The target is the fatty acid metabolism regulator protein of Shewanella baltica: MIINAKGPASFAEKYIVRSIWDNKFPPGSILPAERELSELIGVTRTTLREVLQRLARDGWLKIQHGKPTRVNNFWETSGLNILETIADLNPEGFPVLVDQLLSARTNVSAIYFRGALRYNPDTAVDVLAKIHQLEDTAESYAEFDYLLHHTLAFSSGNPLYVLILNGFKGLYSRVGRYYFTSSDARLLALNFYKELELLAQAKNYLDVPALMRTYGMNSGKMWLQLRDDMPASIAQDN

The starting design is a 65-residue minibinder: SFFVSEDVLRKLERLLRNGRYIEALFFLLSLYDDIQNDFEDSDRYDDYFDEFFDLVDIFEDYIRR

A model of the two together, with the target as the first chain:
Amino acid sequence: MIINAKGPASFAEKYIVRSIWDNKFPPGSILPAERELSELIGVTRTTLREVLQRLARDGWLKIQHGKPTRVNNFWETSGLNILETIADLNPEGFPVLVDQLLSARTNVSAIYFRGALRYNPDTAVDVLAKIHQLEDTAESYAEFDYLLHHTLAFSSGNPLYVLILNGFKGLYSRVGRYYFTSSDARLLALNFYKELELLAQAKNYLDVPALMRTYGMNSGKMWLQLRDDMPASIAQDN
Amino acid sequence: SFFVSEDVLRKLERLLRNGRYIEALFFLLSLYDDIQNDFEDSDRYDDYFDEFFDLVDIFEDYIRR
């Protein structure tokens, strides 16, 4: 495996995560002691401690005072914050992972879009008014789509939705820019934004779920047409 | 109603009373998937989503307290 790291901490992090992924440090096992591990990787013990703390925060490792560091089953202990790392580790499985995560995101967004229009319809109107200045580019659509979702998740009044969406941010940025290279995808989204704006102006949160189901179905079909041509470079952090 | 059984309501309320809000949300998301996958051809498809959003209202009322 080629590790494209910019410094010793990034190199050590990618080495450990790759080793967990490849079962060199299998889930449930004990990591080598810090001195041994720092020598194995070729970094200072200070650098290694910083990396181990970051990996523990992300759910890869369990660090307890006076105990050896244990490798977690990251599927059970990590959150959406590791999605970009998983994409880099397994680019061949990335399109299927994206399908599964987009389906989950679509379902969550039906809930918080409805909540946003119910509890804060003026905020929804304000963000959707930006579609009138939306440039017809992949970057502008990806940025606006994220802004819309983040704004409505926040204004729905439940911080749990925002935390879930924040876990999607990295995936959203990479996959969304690819998805919106399609002009058909941009047109589909623009029509959805216009329909949602009308519902928000009418304070009609009751019709949001049906709109979201229709858009989710049509955008999902669009994604399936685009998925198989997605360059491997999009699955990786560059 | 058929979709929102006593068992579904009991499970949701148990999760919420115990403060297991993330599990409650994922339980709701699994029900959403069940409606889409198992009842798409039903004459009552929209009614099942109405029942689902009654559950969402219960969930959101707990969180807003």

The site offers nonpolar side chains (V108, I111, L160), polar ones (N107, N158, Y161) and arginines (R114, R118, R213). The binder meets them with its second and third helices. Every target residue named here is numbered above 100, and lower numbers belong to the binder.

Both the structures and the binding effects are computed rather than measured. Each candidate is made from, and compared with, the best design so far, called the parent.

## Q36F

Does Q36F favor or disfavor complex formation? It is predicted to disfavor it. Q36, on helix 2, only grazes N107. The candidate cannot be placed reliably on the target, so contacts offer no explanation.

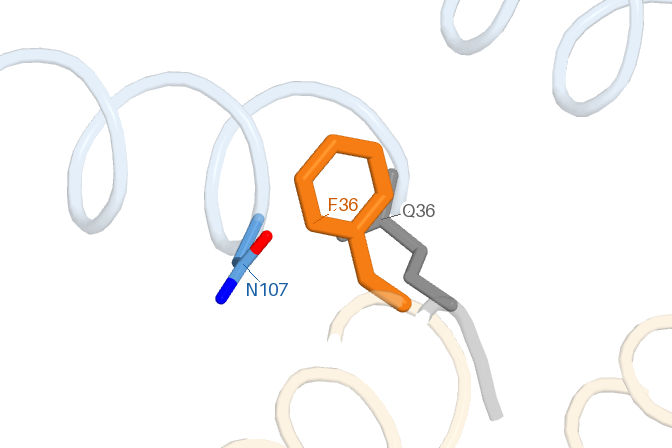
Q36F is shown beside N107, with the old side chain gray, the new one orange and the target's residues blue. The close-ups each come from a single predicted structure, whose polar contacts are dashed; only those that persist from model to model count as bonds in the text.

## F53Y

Is the F53Y candidate at least as good as the parent? Yes, it is predicted to surpass it, and becomes the new parent. On helix 3, F53 lies against I111, R114 and P209, and tyrosine keeps the last two. Its hydroxyl may suit the polar surroundings of the arginine.

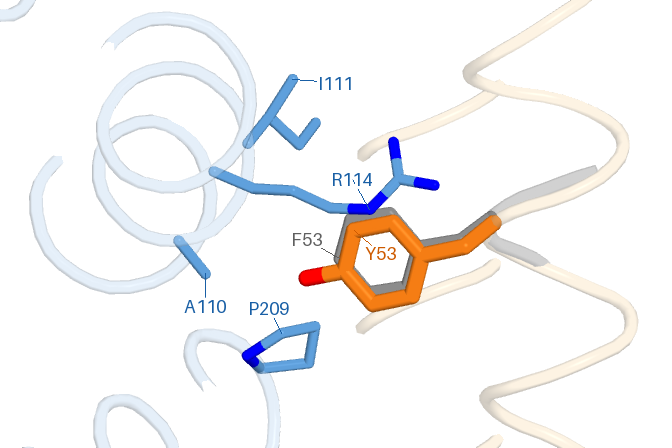
F53Y is shown with target A110, I111, R114 and P209.

## F49Y and D61Q

Do F49Y and D61Q make a stronger binder? No, predicted binding is about the same, and the parent stays. On helix 3, either ring at 49 rests on R213, while Q61 gives up only a glancing contact with Y119.

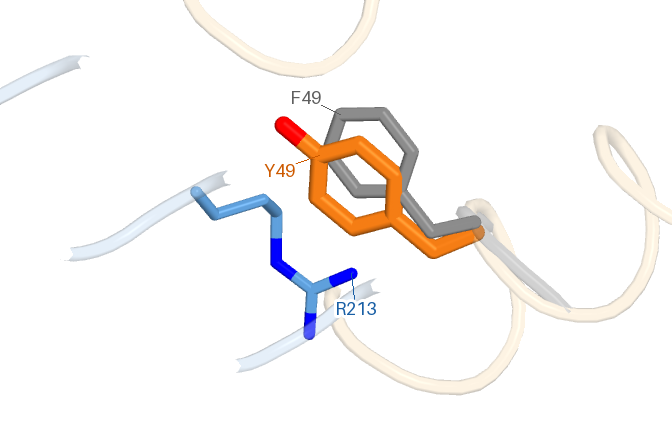
F49Y is shown with target R213.

## Q36S

How does Q36S rate for binding? Neutral, by prediction. Serine drops the faint contact with N107, which suggests that glutamine contributes little here.

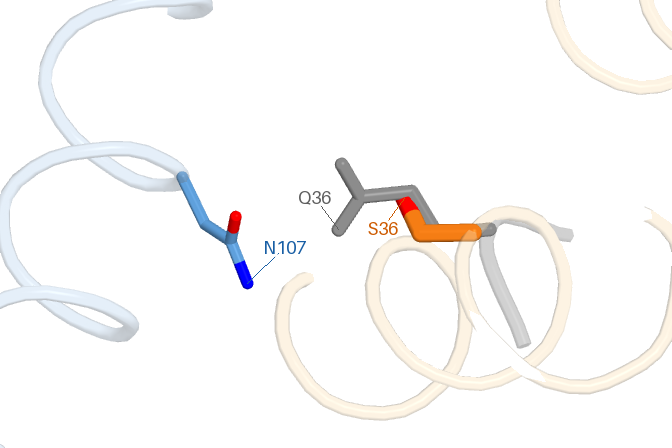
Q36S is shown with target N107.

## Y53L and I63Y

How does the candidate with Y53L and I63Y bind compared with the parent? Far more weakly, as modelled. In the parent, Y53 meets R114 and P209, and I63 meets N158. The candidate has no dependable placement, and this pair alone cannot tell us which edit is responsible.

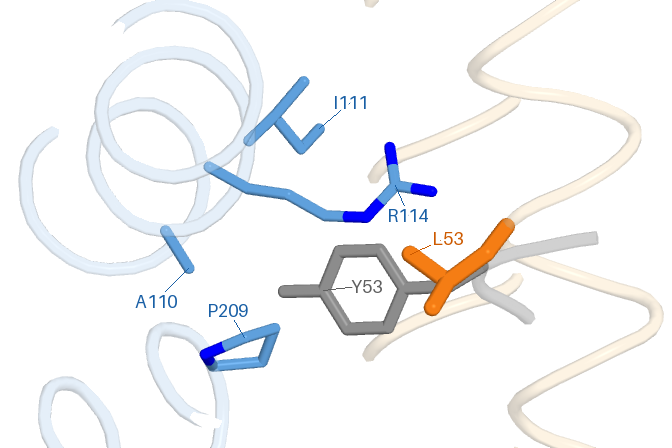
Y53L is shown with target A110, I111, R114 and P209.

## F49W

Is complex formation favored by F49W? Slightly, in the prediction, and the edit is carried forward. Tryptophan still lies against R213, and its broader ring may make a better partner for the flat, charged end of arginine. Meanwhile D46 loses its salt bridge to R213, and F52 its contact with I111.

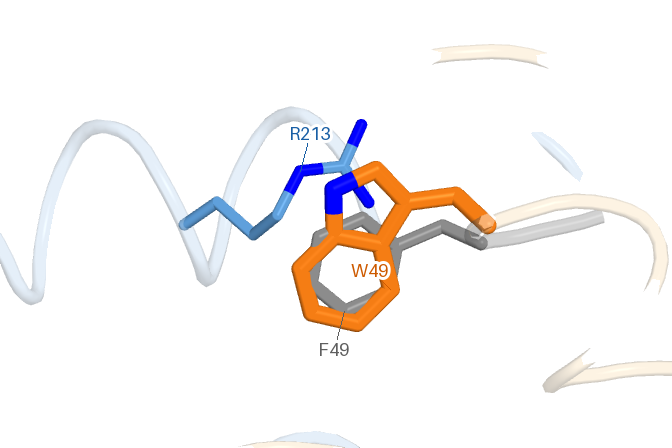
F49W is shown with target R213.

## L29V

Does L29V clear the bar set by the parent? No, it is predicted to fall short. L29, on helix 2, sits against N107 and V108. Valine keeps N107 and adds a backbone hydrogen bond to it, but loses V108, probably because it is shorter. E60 also loses salt bridges to R114 and R118.

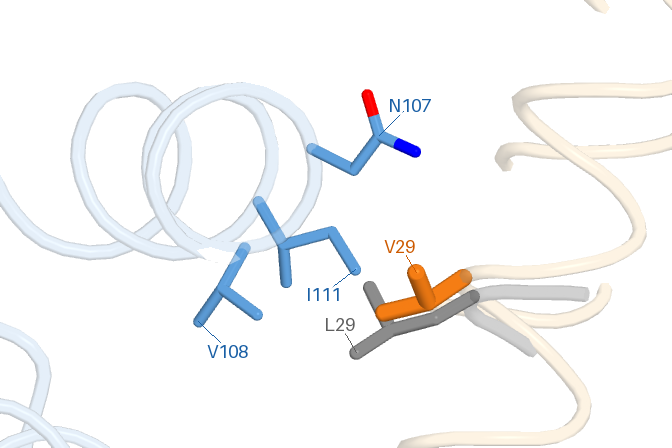
L29V is shown with target N107, V108 and I111.

## F59Y

Is the F59Y candidate a stronger binder? No, it is expected to bind about as well. F59, on helix 3, brushes N158 and Y161, whereas tyrosine hydrogen-bonds to N158. Losses elsewhere, including V56 against I111, may offset that gain.

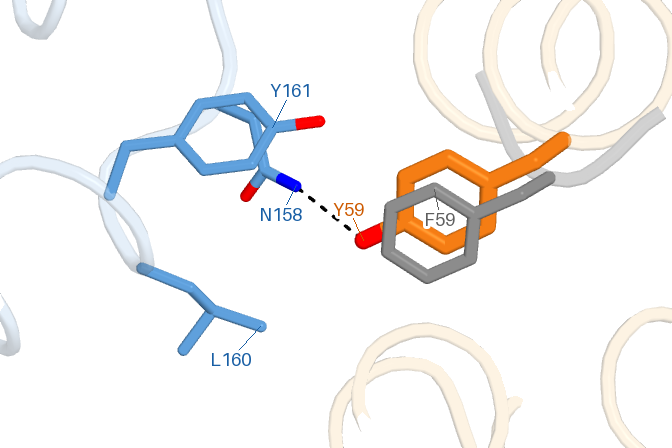
F59Y is shown with target N158, L160 and Y161.

## Y53F

How should we rate Y53F? Harmful to predicted binding. Phenylalanine still meets R114 and P209, though E60 loses its salt bridges. This reversal supports a role for the hydroxyl, even though the contacts at 53 do not show what it is.

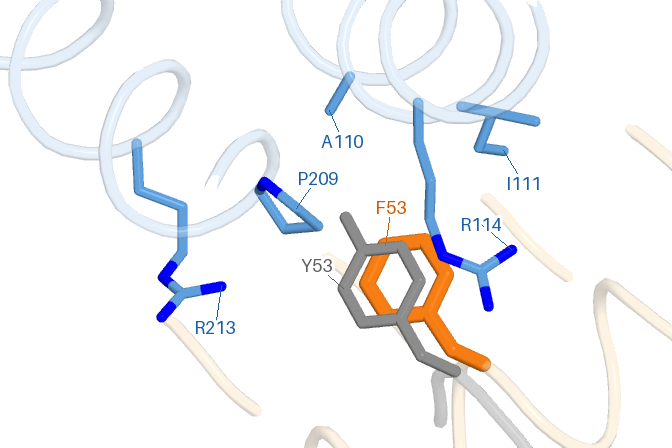
Y53F is shown with target A110, I111, R114, P209 and R213.

## R20E and D46E

How does binding compare after R20E and D46E? It is computed to be slightly tighter, and both edits enter the parent. Loop position 20 has no lasting target contact before or after. On helix 3, the longer E46 restores the salt bridge to R213 that D46 no longer makes. That is a plausible cause, but neither edit is tested alone.

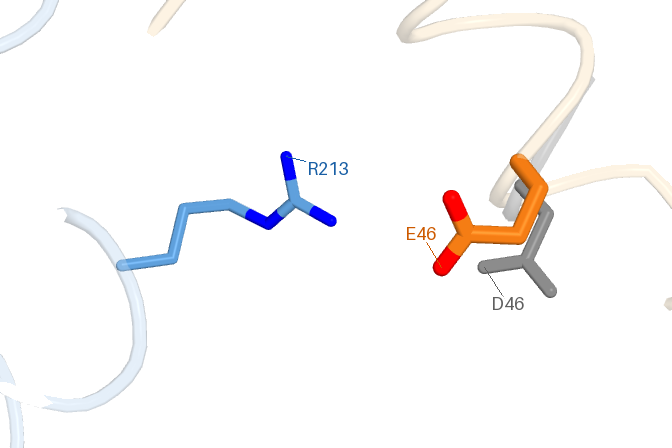
D46E is shown with target R213.

## I22L

Does I22L favor or disfavor the complex? Neither, by prediction. I22, on helix 2, rests on L160, while leucine only skims L160 and I164. Close packing here seems dispensable.

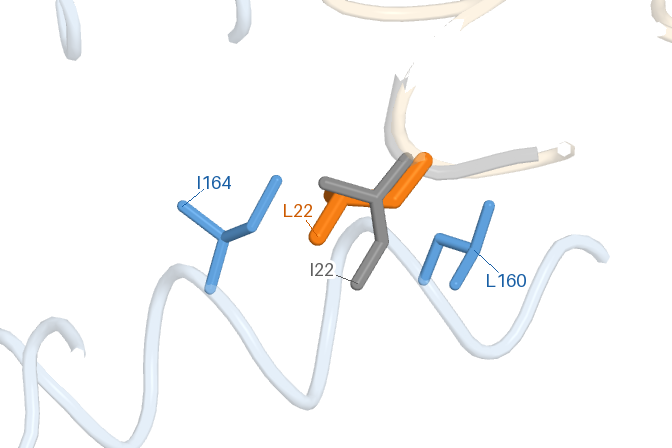
I22L is shown with target L160 and I164.

## Y53W

Does Y53W measure up to the parent? Yes, it is predicted to match it, though tyrosine stays. Tryptophan keeps R114 and P209 and adds A110 and I111, while V56 loses I111. The larger ring may redistribute packing without improving it.

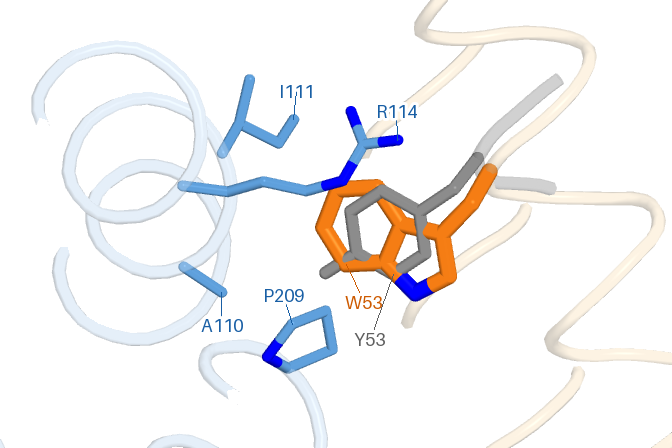
Y53W is shown with target A110, I111, R114 and P209.

## D33A and V56Q

Do D33A and V56Q strengthen binding? No, predicted binding is far weaker, with no trustworthy arrangement of the complex. Alanine cannot make the side-chain hydrogen bond from D33 to N107, and glutamine puts a polar group where V56 meets nonpolar I111. Either edit, or both, could be responsible.

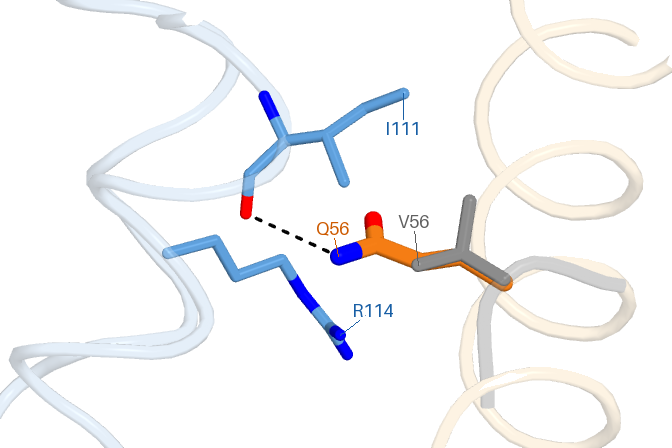
V56Q is shown with target I111 and R114.

## D61K

How does D61K rate? Most likely neutral for predicted binding. D61 hardly reaches Y119 and lysine finds no stable partner, so this position seems too peripheral for its charge to matter.

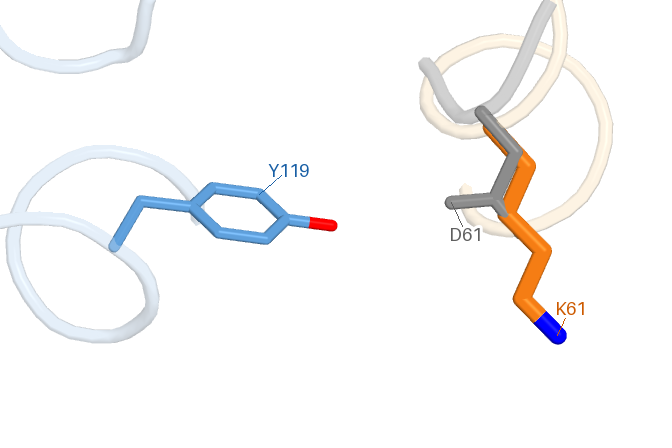
D61K is shown with target Y119.

## Y53V and F59Y

How does the candidate with Y53V and F59Y bind? Far more weakly than the parent, as computed, and its placement is uncertain. The edits remove the ring against R114 and P209 and alter the one against Y161. Since F59Y alone is neutral in an earlier parent, suspicion falls on Y53V.

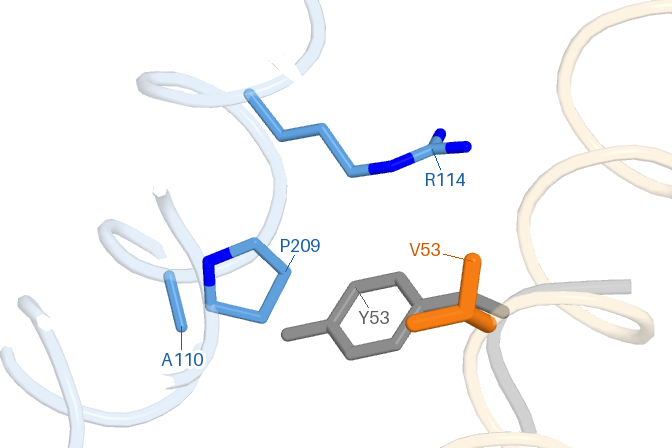
Y53V is shown with target A110, R114 and P209.

## L29F

Is complex formation favored by L29F? It is predicted to be strongly disfavored. Phenylalanine keeps V108, reaches I111 and trades packing against N107 for a backbone hydrogen bond. D33 loses its bond to N107 and turns to S103, so the bulky ring may disturb the fit of helix 2.

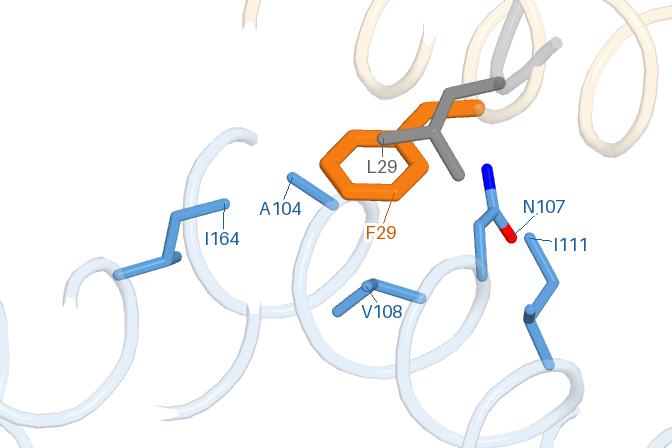
L29F is shown with target A104, N107, V108, I111 and I164.

## L29V and F59Y

Does L29V with F59Y reach the parent's standard? Yes, it matches it in the prediction, without replacing it. V29 again loses V108, while Y59 exchanges packing against Y161 for a hydrogen bond to N158. That bond, or the salt bridges E60 regains, may compensate for the shorter side chain.

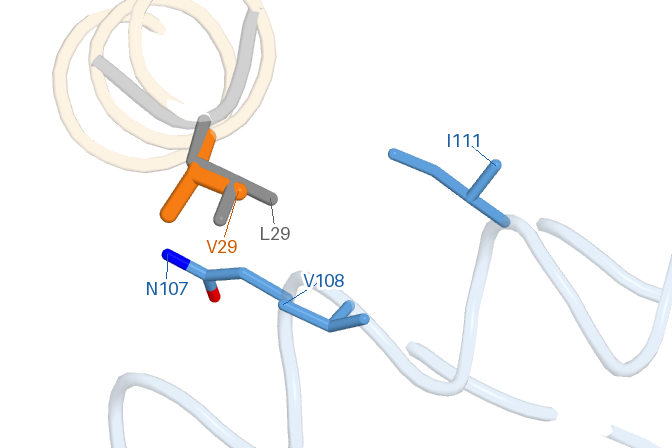
L29V is shown with target N107, V108 and I111.

## I22L and L29V

Do I22L and L29V give a stronger binder? No, it is expected to be weaker. L22 loosens its contact with L160 and V29 loses V108. E60 regains its salt bridges here too, so they do not appear sufficient to make up for lost packing.

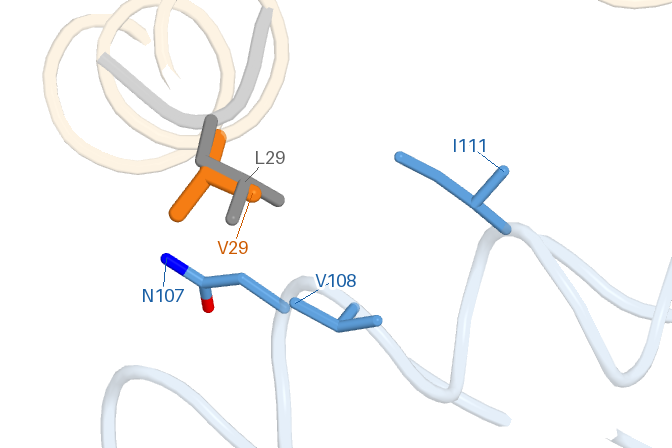
L29V is shown with target N107, V108 and I111.

## Y53L

How does Y53L rate on its own? Very harmful to predicted binding. Leucine keeps P209 but loses R114, which all three aromatic residues reach. A flat ring against that arginine seems to matter more than nonpolar character alone.

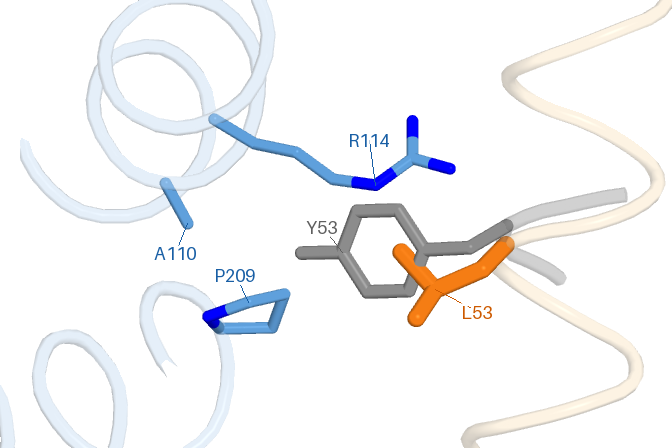
Y53L is shown with target A110, R114 and P209.

## The resulting design

The best design carries R20E, D46E, F49W and F53Y: SFFVSEDVLRKLERLLRNGEYIEALFFLLSLYDDIQNDFEDSDRYEDYWDEFYDLVDIFEDYIRR

It is predicted to bind far better than the starting design, with moderate confidence in the modelled interface.

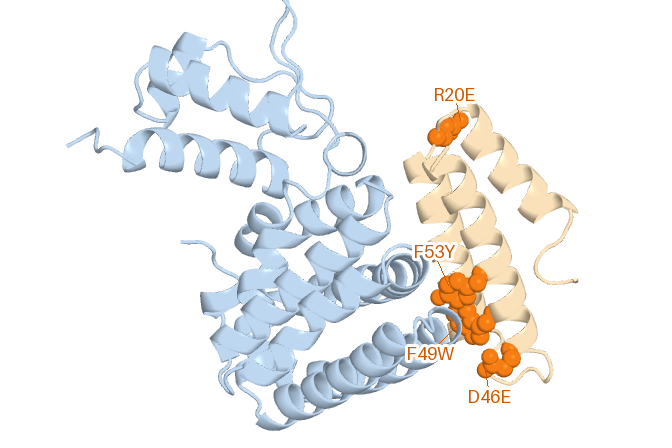
The final complex is shown with the target pale blue, the binder pale orange and the side chains that differ from the start as orange spheres.

## What does this target want?

The predictions favor aromatic rings against the target's arginines: tyrosine or tryptophan at 53, beside R114 and P209, and, by a slight margin, tryptophan at 49, beside R213. Acidic side chains accompany them, with E46 pairing with R213 and D57 with R114 and R118. At 29 they favor leucine, which spans N107 and V108.

The best design also keeps L25 against L160, Y161 and I164, F52 and V56 against I111, and D33 bonded to N107, though none of these is edited alone. Positions 22, 59 and 61 tolerate the single edits tried but gain nothing from them.

The predictions argue against leucine at 53, and probably valine too, against phenylalanine at 29 or 36, and against combining D33A with V56Q. Valine at 29 is also disfavored, breaking even only alongside F59Y.